# Side-chain substitutions in a minibinder against a PAS domain protein

The target is a PAS domain S-box protein from Enterobacteriaceae, possibly one domain of a longer chain. The site lies mainly along its N-terminal helices, and the binder is a 75-residue miniprotein with two helices.

Target: MSERTASELYAEMKNMSVEERIRFFSLSLEEMHRELQESISQLETMQQALAESEENHRQLVETAQDAVITINHAGTVVNWNRAAERIFGWSAAEAIGNNLGEMIVPEEFREQHARGLLRSQAAQPSDILNRTIEITALHRNKGQFPIELSIWPHQQSGKQKFSAFIRDITDRK

Starting binder: SQLRRDLFAALRFAMYLRRKLAWVARARARGELTDEELERHFDYIFFGILGLRPAVPDLKRRVRRARRRSRRRRQ

Modelled complex:
Amino acid sequence: MSERTASELYAEMKNMSVEERIRFFSLSLEEMHRELQESISQLETMQQALAESEENHRQLVETAQDAVITINHAGTVVNWNRAAERIFGWSAAEAIGNNLGEMIVPEEFREQHARGLLRSQAAQPSDILNRTIEITALHRNKGQFPIELSIWPHQQSGKQKFSAFIRDITDRK
Amino acid sequence: SQLRRDLFAALRFAMYLRRKLAWVARARARGELTDEELERHFDYIFFGILGLRPAVPDLKRRVRRARRRSRRRRQ
Repeated sequence: MSERTASELYAEMKNMSVEERIRFFSLSLEEMHRELQESISQLETMQQALAESEENHRQLVETAQDAVITINHAGTVVNWNRAAERIFGWSAAEAIGNNLGEMIVPEEFREQHARGLLRSQAAQPSDILNRTIEITALHRNKGQFPIELSIWPHQQSGKQKFSAFIRDITDRK
Repeated sequence: SQLRRDLFAALRFAMYLRRKLAWVARARARGELTDEELERHFDYIFFGILGLRPAVPDLKRRVRRARRRSRRRRQ
């Protein structure tokens, strides 16, 4: 409703108790989840929905299997979940603090990745919605493999961060 | 379609944040998180929500536009 800045909202959130923050996040996420489900349903009504409805259910079930990686503005890994460990072959201890591009981006694409990161620092939030892409990634030991990726920028303490939501799509190919 | 893929990507991210929040709440209740760990998780969730806030209205607008195009083709 009100267009408050990220700094104002952050300060408000930090003044809440733990229980208040959990409830606030829960309500916000529940509302956005409901709105997204409604939009998907509207899209399915337009399209013949039988095959797409089965795919929609499969994608919802697969969420727990996705790698989630967070990097800071310099490309340094700050979060690396268990799915990322499985998919890329690096443990969180090995990945956190290192440059993402040097670990999982094939050498021929590293400059393109670095330029994309710089552009994403200036990106409008709506640009993220069009960033679901398929690219080639590098496993620590097994070579190159295809992934599906979406990127979600966010900020912490005034510094830009990016979370990548990644699926291994080797079996789809 | 690209719109469908973008909708599901946003939904998967929202679901991920909800699962992370549920885990954080349980881990806190069991005393398994330091205050620093808890704050890092809350910051992650907070900024994830800020990323979704503009994305959801934009996706809704794209769906409405696509629906209007579909109706015009039927005429």

All structures here are models, and all binding effects are calculated from them rather than measured. Each trial modifies the parent sequence, the best design so far. Substitutions made together share one outcome, so explanations are inferences.

## Trial 1

Phe13Met in helix 1, with Asp43Leu, Ile45Ser and Pro54Arg in helix 2, is predicted to bind more weakly and is discarded. Leu43 cannot reproduce aspartate's hydrogen bond to target Tyr10 or its salt bridge to target Lys14, and the small, polar Ser45 loses contact with target Phe25. Either loss could matter. Met13 still meets target Trp152, while position 54 makes no steady contact before or after.

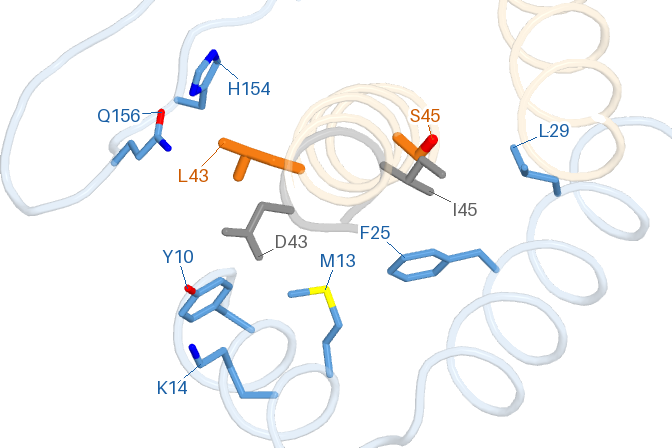
Asp43Leu and Ile45Ser near target Tyr10, Lys14 and Phe25, with old side chains gray, new ones orange and target residues blue. The close-ups each come from a single predicted structure, whose polar contacts are dashed; the text follows the consensus of the predictions, so the two can differ.

## Trial 2

Ala10Val and Leu11Pro, both in helix 1, are strongly disfavored by the calculation and are dropped. Leu11 lies against target His33, Leu36, Gln37 and Ile40, of which proline retains only Leu36. Val10 keeps target Leu36 but loses Trp152. Proline lacks a backbone amide hydrogen and may distort the helix, which would explain why binder residues 3, 4 and 7 also lose contacts.

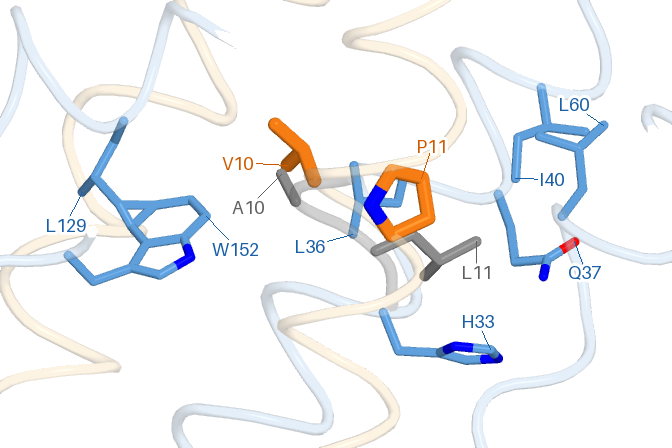
Leu11Pro and Ala10Val beside target His33, Leu36, Gln37 and Ile40.

## Trial 3

With Ala55Leu and Lys60His in helix 2, predicted binding is essentially unchanged, and the parent sequence stays. Position 55 moves from target Trp152 to Asn130, while position 60 trades a salt bridge with target Glu35 for a hydrogen bond to Ser39. These exchanges may balance, or the contacts may contribute little.

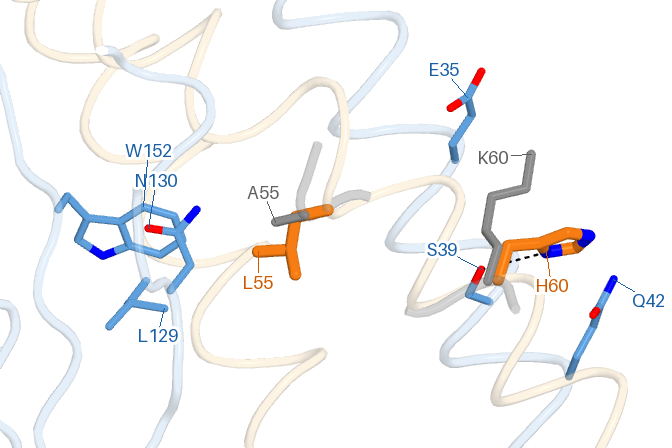
Ala55Leu and Lys60His with target Glu35, Ser39, Asn130 and Trp152.

## Trial 4

Phe42Asp and Phe47Gln, in helix 2, are predicted to destabilize the complex and are not kept. Phe42 covers target Val18, Arg21, Ile22 and Phe25. Aspartate pairs with Arg21 and still touches Phe25, but leaves the two aliphatic residues, while Gln47 loses target Tyr10. The new salt bridge apparently cannot repay the lost nonpolar packing.

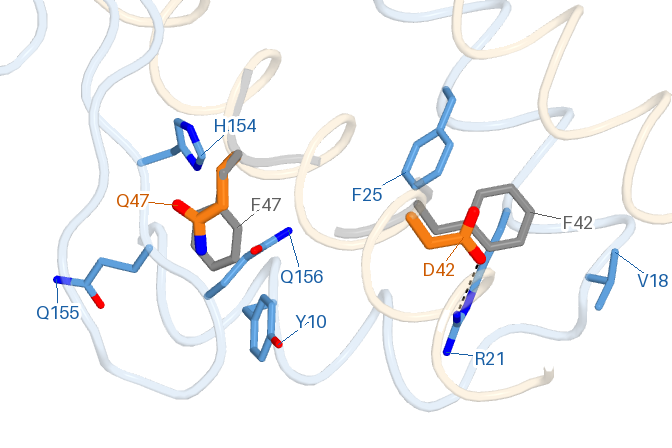
Phe42Asp and Phe47Gln among target Tyr10, Val18, Arg21 and Phe25.

## Trial 5

Phe8Met in helix 1 and Phe42Leu in helix 2 are predicted to bind more tightly, and this variant becomes the parent sequence. Met8 only grazes target Ile40, where phenylalanine met both Ile40 and Gln59. Leu42 keeps target Phe25 from the broader patch that the ring covered. The contacts do not explain the gain, although smaller, still hydrophobic side chains may let the helices settle more comfortably.

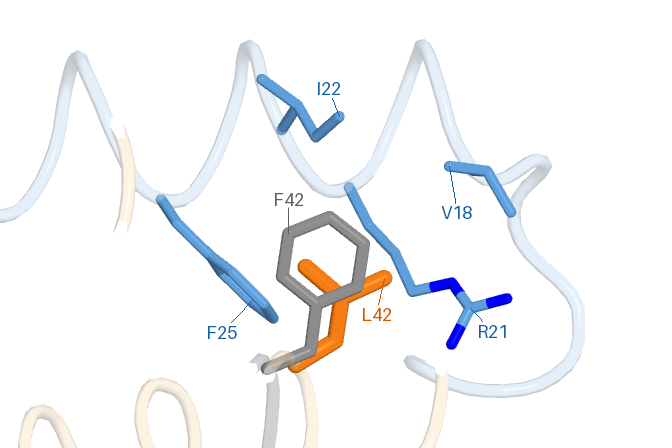
Phe42Leu facing target Val18, Arg21, Ile22 and Phe25.

## Trial 6

Phe13Ala in helix 1 and Asp58Val in helix 2 leave predicted binding about the same and are not adopted. In the current parent sequence, neither position contacts the target steadily, and neither replacement does so. This probably explains why removing a ring and a charge has so little effect.

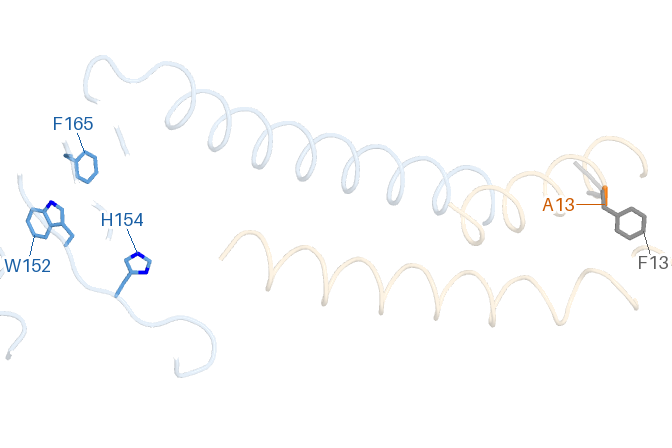
Phe13Ala with target Trp152, His154 and Phe165.

## Trial 7

Leu7Ser and Arg18Asn in helix 1, with Phe47Tyr and Lys60Arg in helix 2, are predicted to bind far worse and are discarded. Ser7 retains target Ile40 but loses Ser39. Arg18 rests on target Leu29, Glu30 and His33 and hydrogen-bonds to the histidine, whereas the shorter asparagine scarcely reaches Ser26 and Leu29. Tyr47 adds target His154 to its Tyr10 contact, and Arg60 pairs with target Glu35. The thinner packing of helix 1 plausibly outweighs these gains.

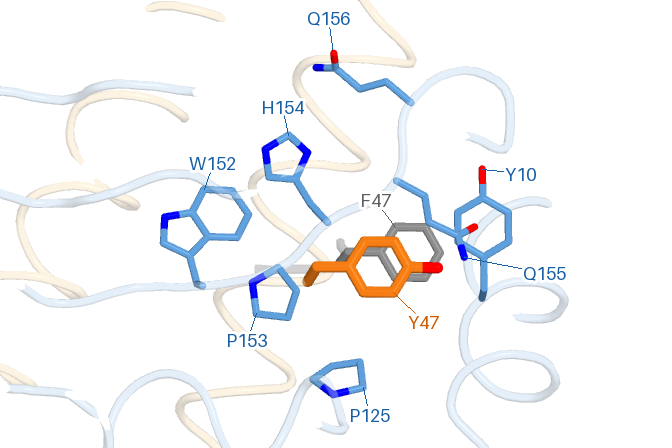
Phe47Tyr near target Tyr10 and His154.

## Trial 8

The calculation strongly disfavors Ala9Lys with Arg12Phe in helix 1, so the parent sequence stands. Previously, Ala9 has no steady partner and Arg12 only brushes target Thr63. Now Lys9 meets target Phe165, and Phe12 lies among target Val61, Val68, Trp152 and Phe165. However, the binder shifts: its Arg67 and Ser70 leave target Met46, and its Arg5 approaches the similarly charged target Arg167. A new hydrophobic contact may come at the expense of the overall fit.

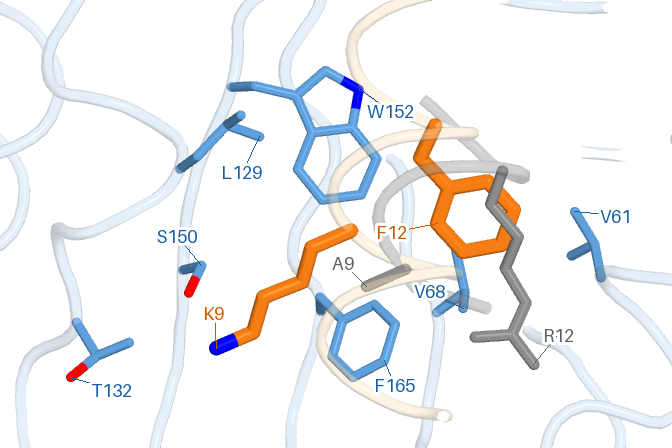
Arg12Phe and Ala9Lys with target Val61, Val68, Trp152 and Phe165.

## Trial 9

Predicted binding is greatly reduced by Glu39Lys, Leu42Asp, Lys60His and Arg67Tyr, all in helix 2, and none is retained. Reversing the charge at position 39 removes salt bridges to target Lys14 and Arg21, and binder Asp43 also loses Lys14. Asp42 pairs with Arg21 but gives up target Phe25. His60 hydrogen-bonds to target Ser39, and Tyr67 keeps target Met46 but loses Gln42. Since His60 is tolerated in trial 3, positions 39 and 42 are likelier causes.

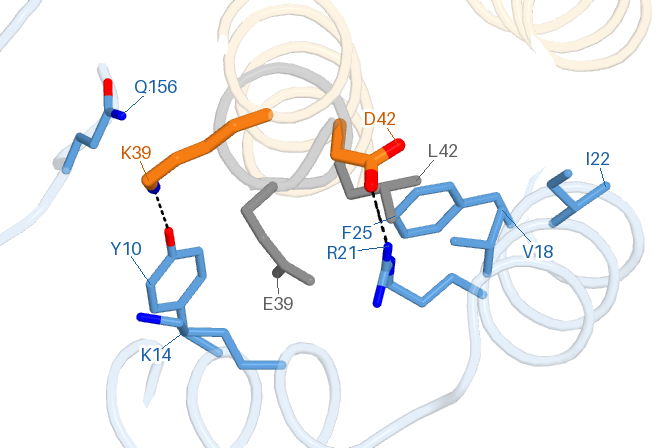
Leu42Asp and Glu39Lys near target Lys14, Arg21 and Phe25.

## Trial 10

Ala10Phe, Arg18Gln, Leu21Trp and Arg28Phe, along helix 1, are predicted to bind much more weakly and are dropped. The variant cannot be placed reliably on the target, so its contacts are unknown. In the parent sequence, Ala10 faces target Leu36, Arg18 meets His33, Leu21 meets Ile22, Phe25 and Ser26, and Arg28 touches Val18 and pairs with Glu19. Bulky rings may crowd this closely fitted face.

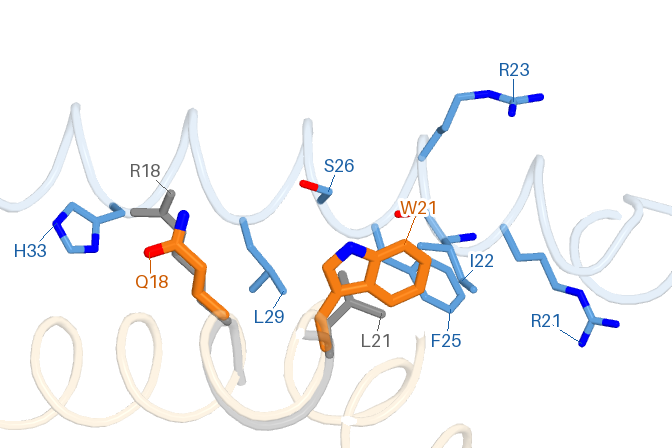
Leu21Trp and Arg18Gln, overlaid on the parent's pose, with target Ile22, Phe25, Ser26 and His33.

## Trial 11

Ala9Arg and Leu11Lys in helix 1 make little difference to predicted binding and are not carried forward. Position 9 remains without a steady partner. Lys11 loses target Leu36 but preserves packing on His33 and Ile40 and adds a hydrogen bond to Gln37. Unlike proline, lysine suits a helix, and its long hydrocarbon stem can probably stand in for much of leucine.

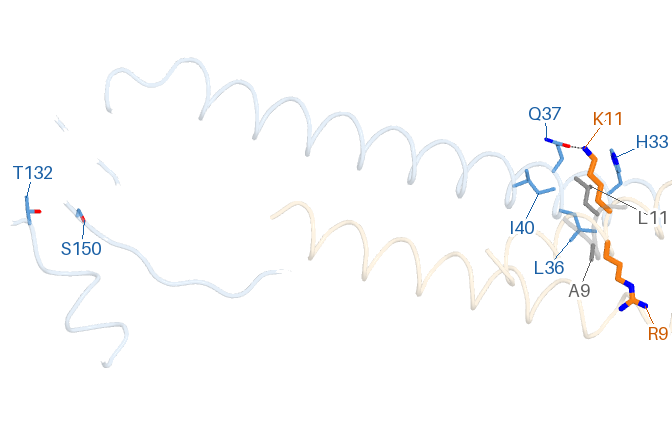
Leu11Lys and Ala9Arg with target His33, Leu36, Gln37 and Ile40.

## Trial 12

Leu42Val and Leu59Ile in helix 2 are predicted to destabilize the complex greatly, and the parent sequence is kept. Val42 adds target Val18 and Arg21 to the Phe25 contact, and Ile59 packs against target Leu36, which leucine only skims. Binder Arg28 loses target Val18, but the contacts hardly account for so large a penalty. Both replacements branch at the β-carbon, which suits helices less well than leucine's shape and may introduce strain.

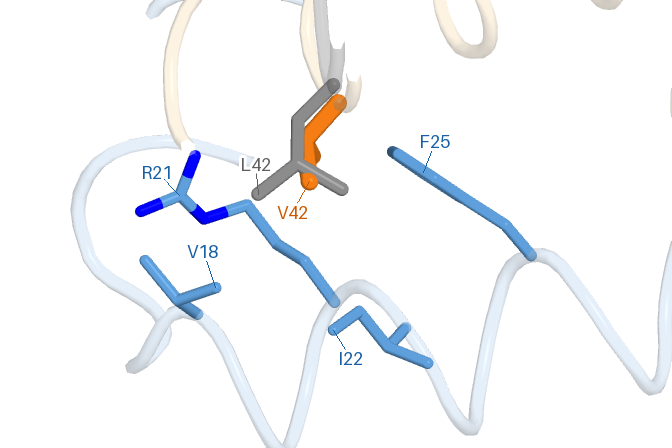
Leu42Val beside target Val18, Arg21, Ile22 and Phe25.

## Trial 13

Leu3Tyr and Leu21Val in helix 1 are disfavored by the calculation and are set aside. Tyr3 makes only glancing contact with target Leu43, on which leucine rests. The shorter Val21 likewise loosens the packing against target Ile22, Phe25 and Ser26. The binder shifts, suggesting that one or both positions help to seat the helix.

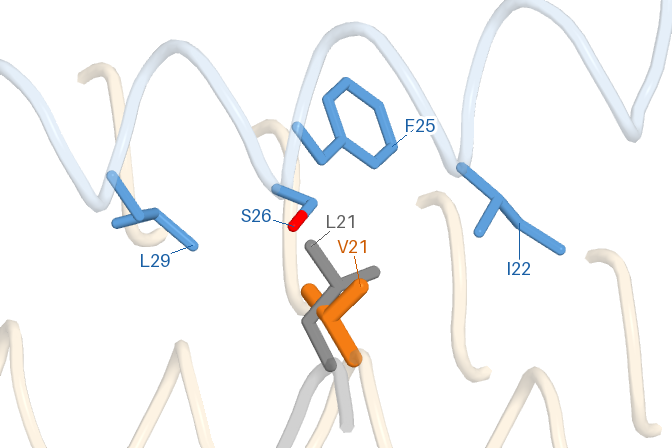
Leu21Val opposite target Ile22, Phe25, Ser26 and Leu29.

## Trial 14

Arg4His, Ala14Val, Arg18Gln and Leu21Asn in helix 1 are predicted to bind better, and all enter the parent sequence. His4 replaces a salt bridge to target Glu44 with a hydrogen bond and packs against Leu43 and Glu44. Val14 settles onto target Leu29 and His33, where alanine has only faint contacts with Leu29 and Leu36. Gln18 preserves arginine's contact with Leu29 and its hydrogen bond to His33, so it is unlikely to explain trial 10 alone.

Asn21, branched at the same carbon as leucine, still packs on target Ile22 and Phe25 and adds a hydrogen bond to the Ile22 backbone. Closer packing and well-placed polar groups may both help, but no single substitution can be credited.

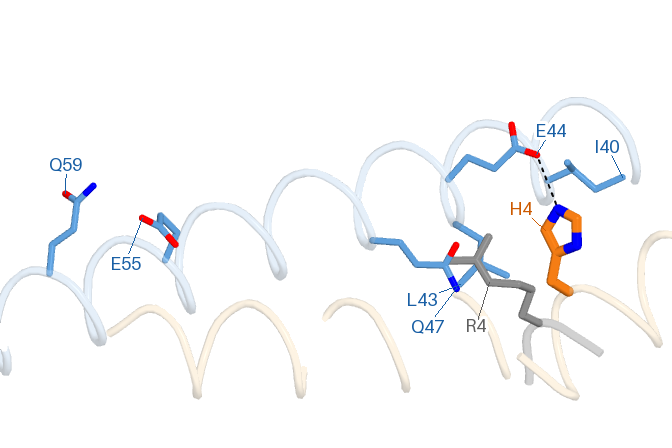
Arg4His near target Leu43, Glu44 and Gln47.

## Trial 15

For Val63Thr and Ser70Tyr in helix 2, predicted binding is effectively unchanged, and neither is kept. Thr63 firms up valine's light contact with target Ser39. Tyr70 extends from target Met46 to Leu50, while binder Ala66 loses Met46. Extra surface at this end of the helix seems to bring no net benefit.

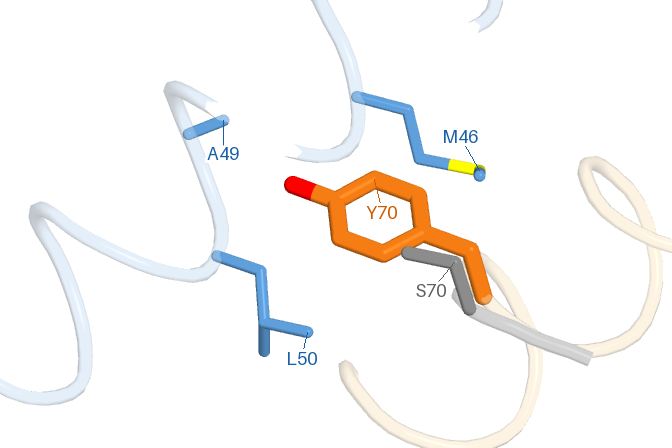
Ser70Tyr with target Met46, Ala49 and Leu50.

## What the target asks of a binder

The best design combines the substitutions of trials 5 and 14. It has a confidently modelled interface and is predicted to bind far better than the starting binder.

Final binder: SQLHRDLMAALRFVMYLQRKNAWVARARARGELTDEELERHLDYIFFGILGLRPAVPDLKRRVRRARRRSRRRRQ

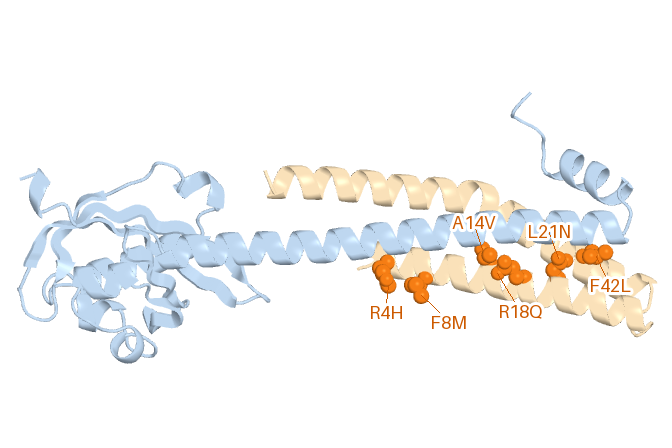
The final complex, with the target pale blue, the binder pale orange and side chains that differ from the start as orange spheres.

The predictions favor a mostly nonpolar face of moderately sized side chains. In helix 1, Leu3, Leu7, Met8, Ala10, Leu11 and Val14 follow the target from Leu43 to Leu29, with lysine tolerated at position 11. In helix 2, Leu42, Ile45, Phe46 and Ile49 gather around target Phe25, and Phe47 meets target Tyr10. Phe46 and Ile49 are never varied, so their role rests on modelled contacts alone.

The favored polar residues have specific partners: binder His4 with target Glu44, Gln18 with His33, and Asn21 with the Ile22 backbone. Acidic residues at binder positions 39 and 43 complement the basic patch of target Lys14 and Arg21. Binder positions 13, 55, 58, 60, 63 and 70 appear more forgiving.

Although no substitution is tested alone, the predictions argue against proline within helix 1, aromatic rings crowded onto its binding face, shortening Leu7 together with Arg18, aspartate or valine at position 42, and removal of the acidic side chains at 39 and 43.